The target is the sulfur carrier subunit of molybdopterin synthase from a Gammaproteobacteria bacterium.

Target sequence: MRIKVCYFARLREKLGISDEIIDLPDNCGNISSVRAVLQKRDEIWQQAFASDQSVLSALNHEMVTSDHQLEAGDELAFFPPVTGG

The binder is a 93-residue miniprotein with this starting sequence: GMSLLDYLIMNIQILIKELGGDPEKSSKKYGSAPKEYREKQIEILTEILEMINEGDDNVIEFIKKYKSTEVMKVYADLLQFLEEELKEKKANQ

A model of the two together, with the target as the first chain:
């Protein structure tokens, strides 16, 4: 299945990419599977998505706190906490 | 749940409150933003929120005008994120 993944704020700057289409195996279609795929790319991606990094998600423009199942055509956003201070 | 746009709006509200409440966070010893920068930052962020609340179609151009200015560049990432989300919401009306 194909999904669009978007990166915002300092995560976008760190990774050097604003968005991309990812083609996922049909049996690996949840948010945690996407994070795992991204972490395996190289050391910068591993550090950005490491377990000690707070990376928030939105699915189809809604904030998500659980490990949602994805569908083809979904838009998944990753970004650090937006701190006001 | 909460939309991404509402999340961004909430964080801007928190930021405005913090900019107005404690000057120590921004000017302790080493060249933090001057008081007049903080006052202008509050003014601009407040106007953005008011324009969003009123459905003012000019908010996107307003954000573009200020996000790269010296006064607002510290918030450029936040404002870019907000701009992109506002564009997306408008495109799906």
């Amino acid at each position: 299945m194909r999904i669009k993944v978007c990166y915002f704020a300092r995560l976008r700057e760190k990774l050097g990419i604003s968005d991309e289409i990812i083609d996922l195996p049909d049996n690996c279609g949840n948010i945690s599977s996407v994070r795992a795929v991204l972490q395996k790319r190289d050391e910068i991606w591993q550090q950005a998505f490491a377990s000690d990094q707070s990376v928030l998600s939105a699915l189809n423009h809604e904030m998500v706190t659980s490990d949602h199942q994805l569908e083809a055509g979904d838009e998944l956003a990753f970004f650090p906490p937006v701190t006001g201070g | 749940g909460m939309s991404l746009l509402d999340y961004l709006i909430m964080n801007i509200q928190i930021l405005i409150k913090e900019l107005g409440g404690d000057p120590e966070k921004s000017s302790k010893k080493y060249g933090s933003a001057p008081k007049e920068y903080r006052e202008k930052q509050i003014e601009i962020l407040t106007e953005i929120l008011e324009m969003i609340n009123e459905g003012d179609d000019n908010v996107i151009e307003f954000i573009k005008k200020y996000k790269s200015t010296e006064v607002m560049k510290v918030y450029a990432d936040l404002l870019q994120f907000l701009e992109e989300e506002l564009k997306e919401k408008k495109a799906n009306q």

The target's site combines largely nonpolar strand residues (Phe8, Leu56, Ala58, Phe79), a loop carrying His61 to Met63, a tail running on from Pro80, and the helical residues Arg12 and Glu13. The binder meets it mainly with its first and fourth helices.

All structures, and all judgments of whether binding rises, falls or holds, are computed rather than measured. Each mutant makes one replacement in the parent, the best binder so far.

Binder Met2 shares a backbone hydrogen bond with target Met63. Where does Met2 to Lys land relative to the parent?

Prediction: Far below it. No reliable binding pose emerges. Lysine could keep the backbone bond, so its charge may be unwelcome beside the nonpolar target Met63.

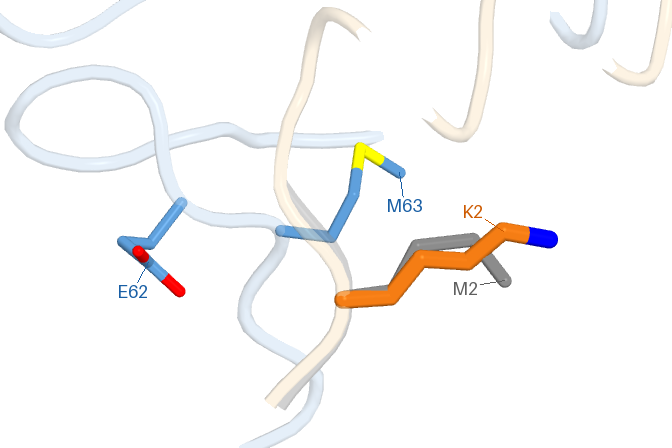
Met2 to Lys near target Glu62 and Met63, with the old side chain gray, the new one orange and target residues blue. Each close-up shows one of several predicted models, with close polar atoms joined by dashes; only those that persist from model to model count as bonds in the text.

Leu49, in the binder's second helix, has no steady target contact. What affinity change is expected from Leu49 to Ile?

Prediction: An increase, making this the parent. Isoleucine also stays off the target, but the pose shifts. Binder Lys29 and Tyr75 gain hydrogen bonds to the backbone of target Gly84 and Val82, respectively, and binder Val74 meets target Pro80. Binder Asp77 leaves target Ala9 and the like-charged Glu13, while binder Tyr7 leaves target Phe79. Altered packing within the binder may be responsible.

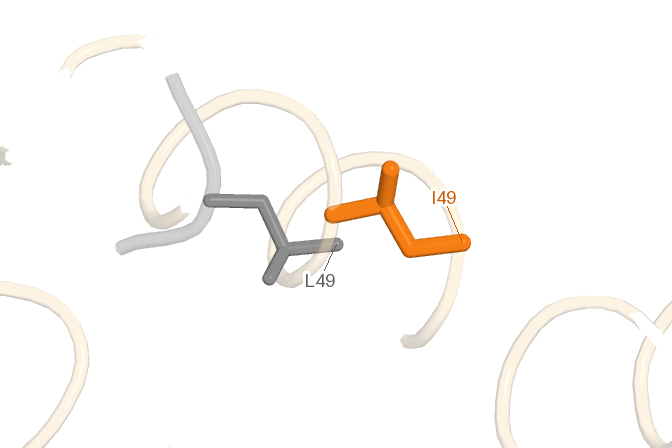
Leu49 to Ile, with no target residue close enough to draw.

Binder Gly1 only grazes target Glu62 and Met63. Up, down or flat: binding after Gly1 to Leu?

Prediction: Sharply down. The complex cannot be modelled with confidence. Such light contacts explain little, though a bulky side chain may crowd the target loop.

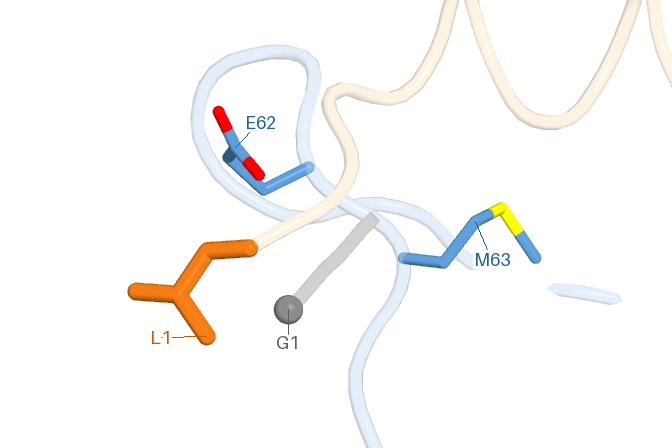
Gly1 to Leu beside target Glu62 and Met63.

Tyr30, in a binder loop, rests on target Gly84 and hydrogen-bonds to the backbone of Gly84 and Gly85. Is binding lower or higher after Tyr30 to Phe?

Prediction: Lower. Phenylalanine makes no lasting target contact, and the pose shifts, undoing the tail contacts gained by binder Lys29, Val74 and Tyr75. The missing hydroxyl probably helped hold the tail.

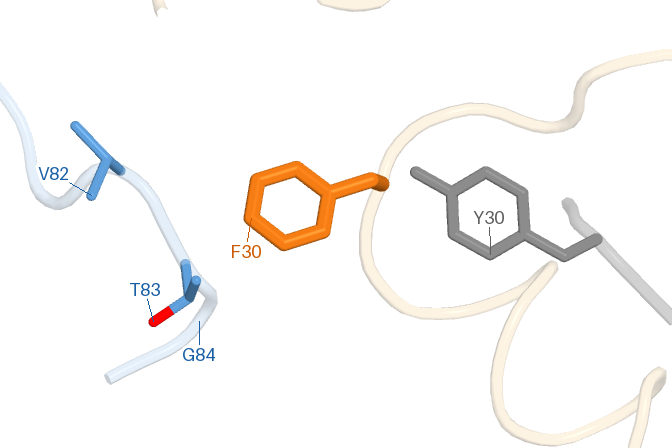
Tyr30 to Phe with target Val82, Thr83 and Gly84.

Leu4, in the binder's first helix, lies against target Ala58, His61 and Phe79 and shares a backbone hydrogen bond with His61. How does Leu4 to Asn compare with the parent?

Prediction: It falls far below, with no dependable pose. A polar amide likely makes a poor filling for this mostly nonpolar patch.

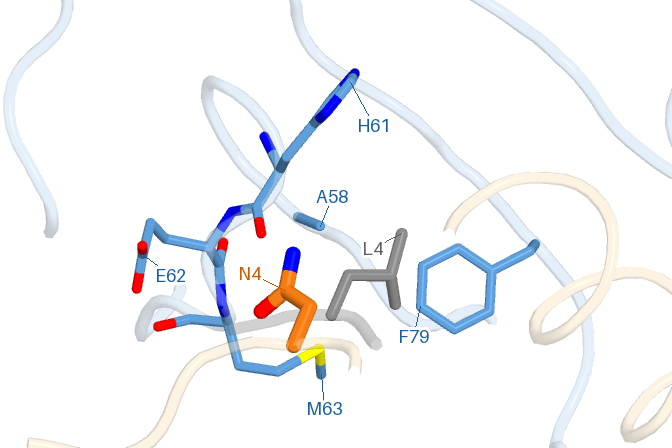
Leu4 to Asn among target Ala58, His61, Glu62, Met63 and Phe79.

Val71, in the binder's fourth helix, touches target Thr83. What should Val71 to Ser do to affinity?

Prediction: Decrease it greatly. Serine loses that contact, and the shifted binder gives up the same three tail contacts as the Phe30 mutant. Valine's nonpolar bulk may help seat this helix against the tail.

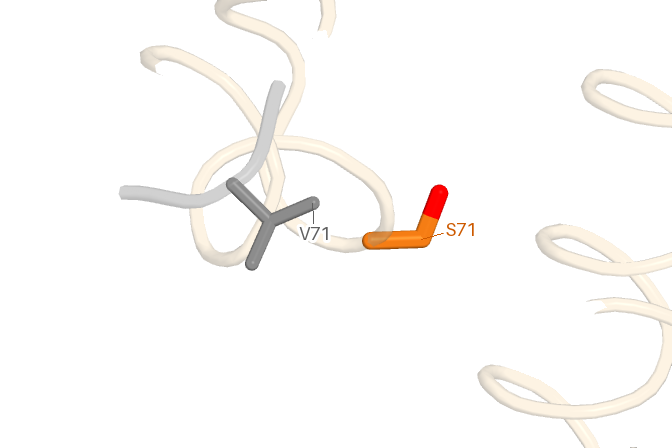
Val71 to Ser, with no target residue within drawing range.

Binder Tyr75, on the same helix, leans on target Val82 and hydrogen-bonds to its backbone. Does binding go up, go down or stay flat after Tyr75 to Asn?

Prediction: Far down. The binder finds no convincing placement. Asparagine can form hydrogen bonds but probably lacks the reach and surface to cover target Val82.

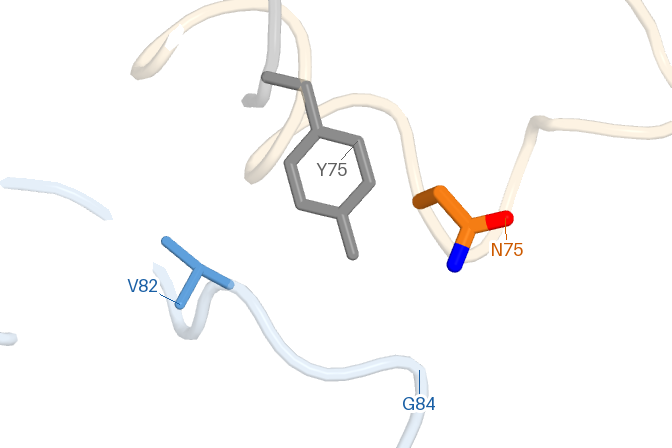
Tyr75 to Asn near target Val82 and Gly84.

Binder Ser3, just before the first helix, brushes target His61, Glu62 and Met63. Is binding lower or higher with Ser3 to Asp?

Prediction: Much lower. Aspartate only skims target His61 and Glu62. The pose moves, and although binder Asn11 and Lys29 gain hydrogen bonds to target Thr83, binder Val74 and Tyr75 lose their hold on target Pro80 and Val82. Repulsion from target Glu62 is a plausible cause.

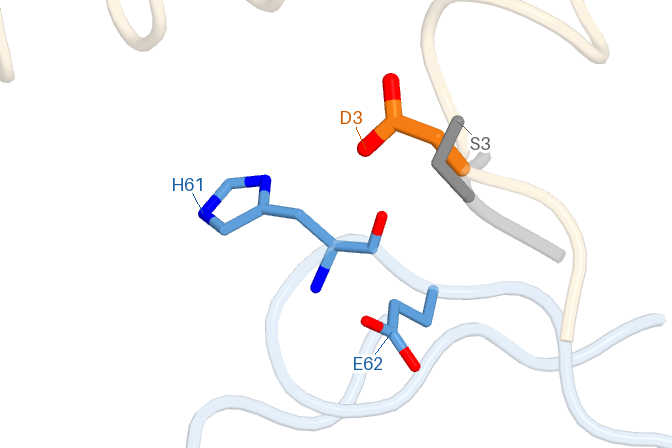
Ser3 to Asp beside target His61 and Glu62.

Leu82, in the binder's fourth helix, sits against target His61. Where does Leu82 to Ile stand against the parent?

Prediction: Far below. Isoleucine loses the histidine, the pose shifts, and binder Asp77 again nears the like-charged target Glu13. The tail contacts gained with Ile49 disappear. Branching closer to the backbone may deprive this side chain of the shape it needs.

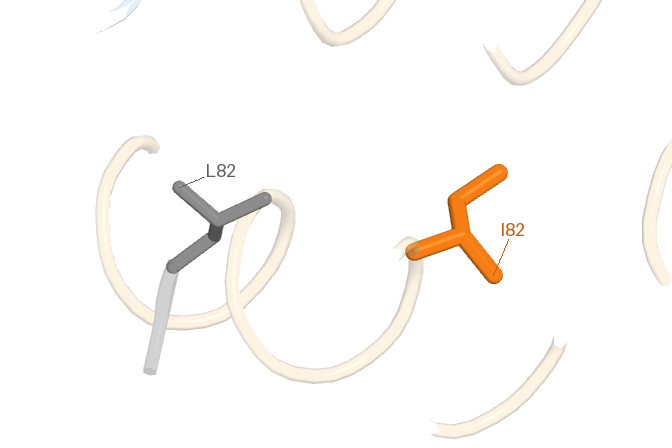
Leu82 to Ile, with no target residue near enough to show.

Asn11, in the binder's first helix, touches target Val82 and Thr83. What is the expected affinity change for Asn11 to Gln?

Prediction: A decrease. Glutamine keeps target Val82 and adds a hydrogen bond to Thr83, but the pose shifts and the tail contacts gained by binder Lys29, Val74 and Tyr75 are lost. The longer side chain seems to win one bond at the expense of the wider fit.

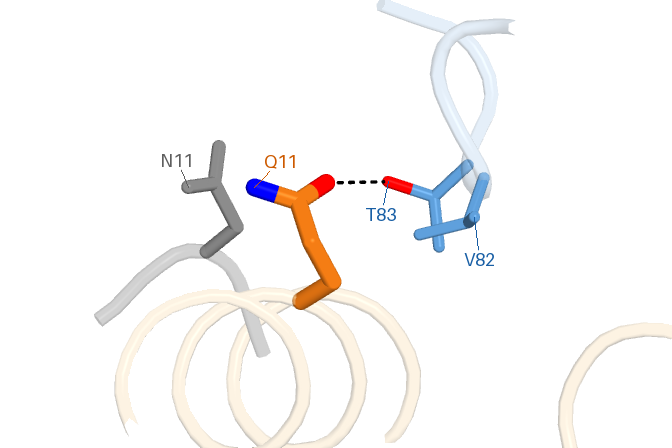
Asn11 to Gln with target Val82 and Thr83.

Leu78, in the binder's fourth helix, nestles against target Phe8 and Phe79. Up, down or flat after Leu78 to Gln?

Prediction: Steeply down. Glutamine leaves both rings for target Val82, and the displaced binder sheds those same tail contacts. The aromatic pair probably needs a nonpolar partner.

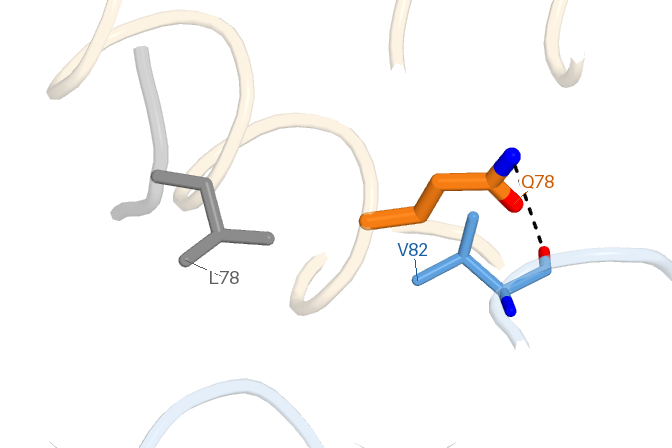
Leu78 to Gln near target Val82.

Binder Leu4 still contacts target Ala58, His61 and Phe79. Is binding lower or higher after Leu4 to Ile?

Prediction: Higher, and this mutant, which retains Ile49, becomes the parent. Isoleucine keeps target Ala58 and His61, including the backbone bond, but releases Phe79. Binder Tyr7 now covers that ring and hydrogen-bonds to the backbone of target Val82, while binder Met2 settles onto target Met63. Binder Leu8 leaves target Val82, and binder Lys29 and Tyr75 lose their bonds to the tail. Unlike asparagine, isoleucine keeps the patch nonpolar, and its shape may let its neighbors fit better.

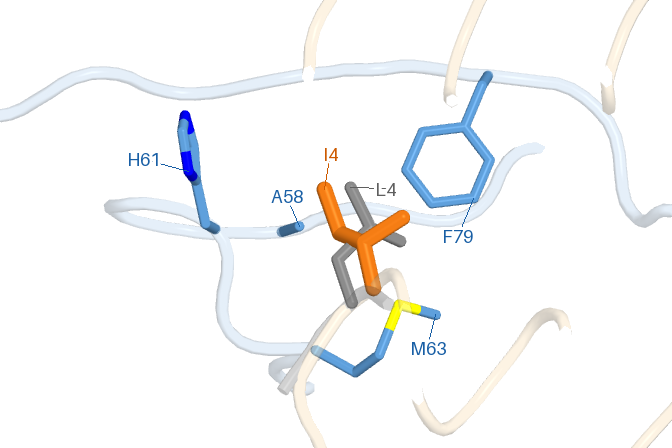
Leu4 to Ile among target Ala58, His61, Met63 and Phe79.

Binder Tyr7 now spans target Leu56, Met63, Phe79 and Val82, with a hydrogen bond to the Val82 backbone. Where does Tyr7 to Phe land relative to the parent?

Prediction: Far below it, without a trustworthy pose. Only the hydroxyl is removed, which suggests that its hydrogen bond anchors the ring.

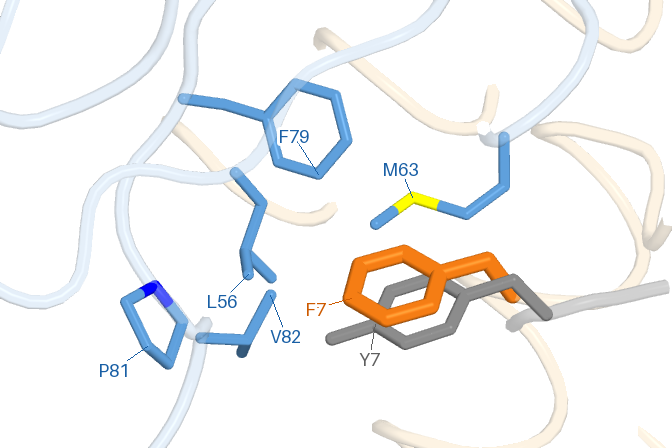
Tyr7 to Phe with target Leu56, Met63, Phe79, Pro81 and Val82.

Asp77, in the binder's fourth helix, touches target Phe8, hydrogen-bonds to the Ala9 backbone and forms a salt bridge with Arg12. How is affinity expected to change with Asp77 to Phe?

Prediction: It drops greatly, and the binder's placement becomes uncertain. Phenylalanine can supply neither polar interaction, and its ring may be too large here.

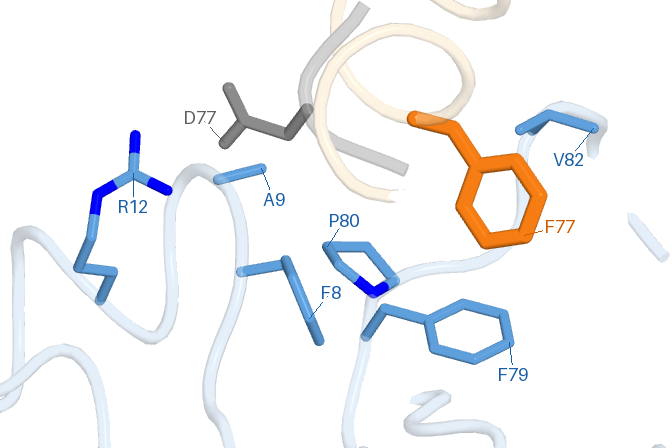
Asp77 to Phe among target Phe8, Ala9, Arg12, Phe79, Pro80 and Val82.

Binder Leu78 remains against target Phe8 and Phe79. Is binding up, down or flat after Leu78 to Glu?

Prediction: Far down. No well-defined complex results. As with glutamine, a polar group likely suits these rings poorly, and burying a charge would add to the cost.

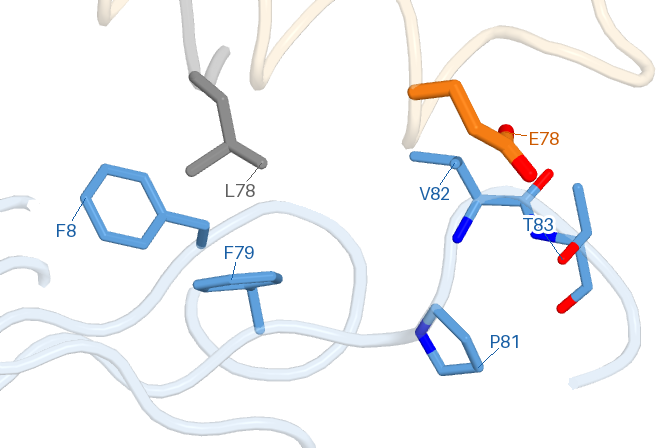
Leu78 to Glu with target Phe8, Phe79, Pro81, Val82 and Thr83.

Phe81, in the binder's fourth helix, presses on target Phe8, His61, Glu75 and Ala77. Is binding lower or higher after Phe81 to Met?

Prediction: Much lower, with no credible pose. Methionine is also nonpolar, so the broad, rigid ring is probably what this surface needs.

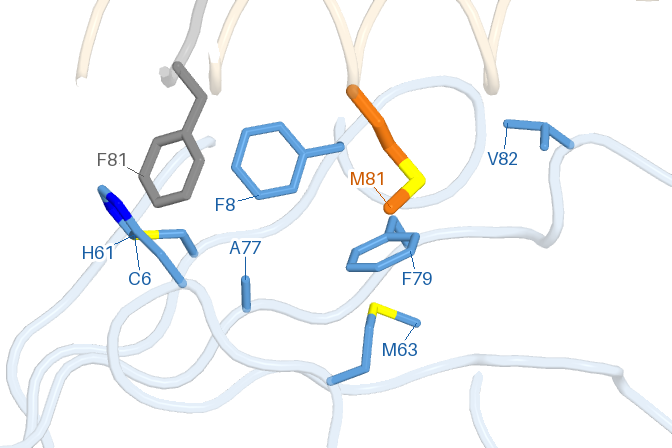
Phe81 to Met among target Cys6, Phe8, His61, Met63, Ala77, Phe79 and Val82.

The best design overall carries Leu49 to Ile and Leu4 to Ile. It is predicted to bind far better than the starting design, through a confidently modelled interface.

Final sequence: GMSILDYLIMNIQILIKELGGDPEKSSKKYGSAPKEYREKQIEILTEIIEMINEGDDNVIEFIKKYKSTEVMKVYADLLQFLEEELKEKKANQ

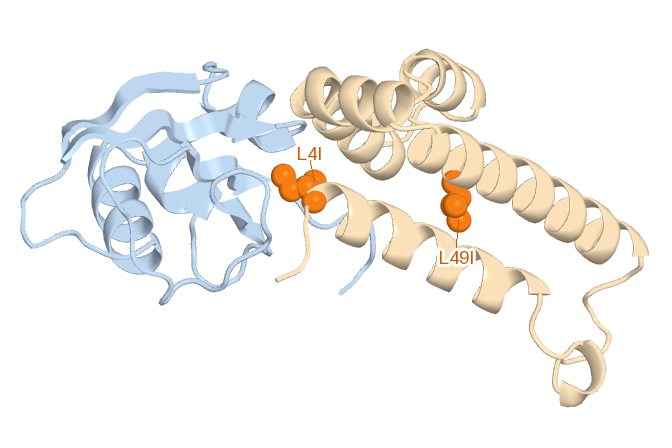
The whole final complex, with the target pale blue, the binder pale orange and side chains that differ from the start as orange spheres.

What does this target want from a binder? The predictions favor a nonpolar center: binder Ile4 against target Ala58 and His61, binder Leu78 against target Phe8 and Phe79, and binder Phe81 and Leu82 beside target His61. Shape matters too, since isoleucine is preferred to leucine at binder positions 4 and 49 but not at 82.

Around that center, they favor binder Tyr7 bonding to the backbone of target Val82, and binder Asp77 pairing with target Arg12. Binder Asn11, Val71 and Tyr75 line the target's tail, and Tyr30 is worth keeping. The predictions argue against polar side chains at binder positions 4 and 78, small polar ones at 71 and 75, and removing the hydroxyl of either Tyr7 or Tyr30. They also disfavor bulk at binder position 1 and charge at positions 2 and 3, next to the target's Glu62 and Met63.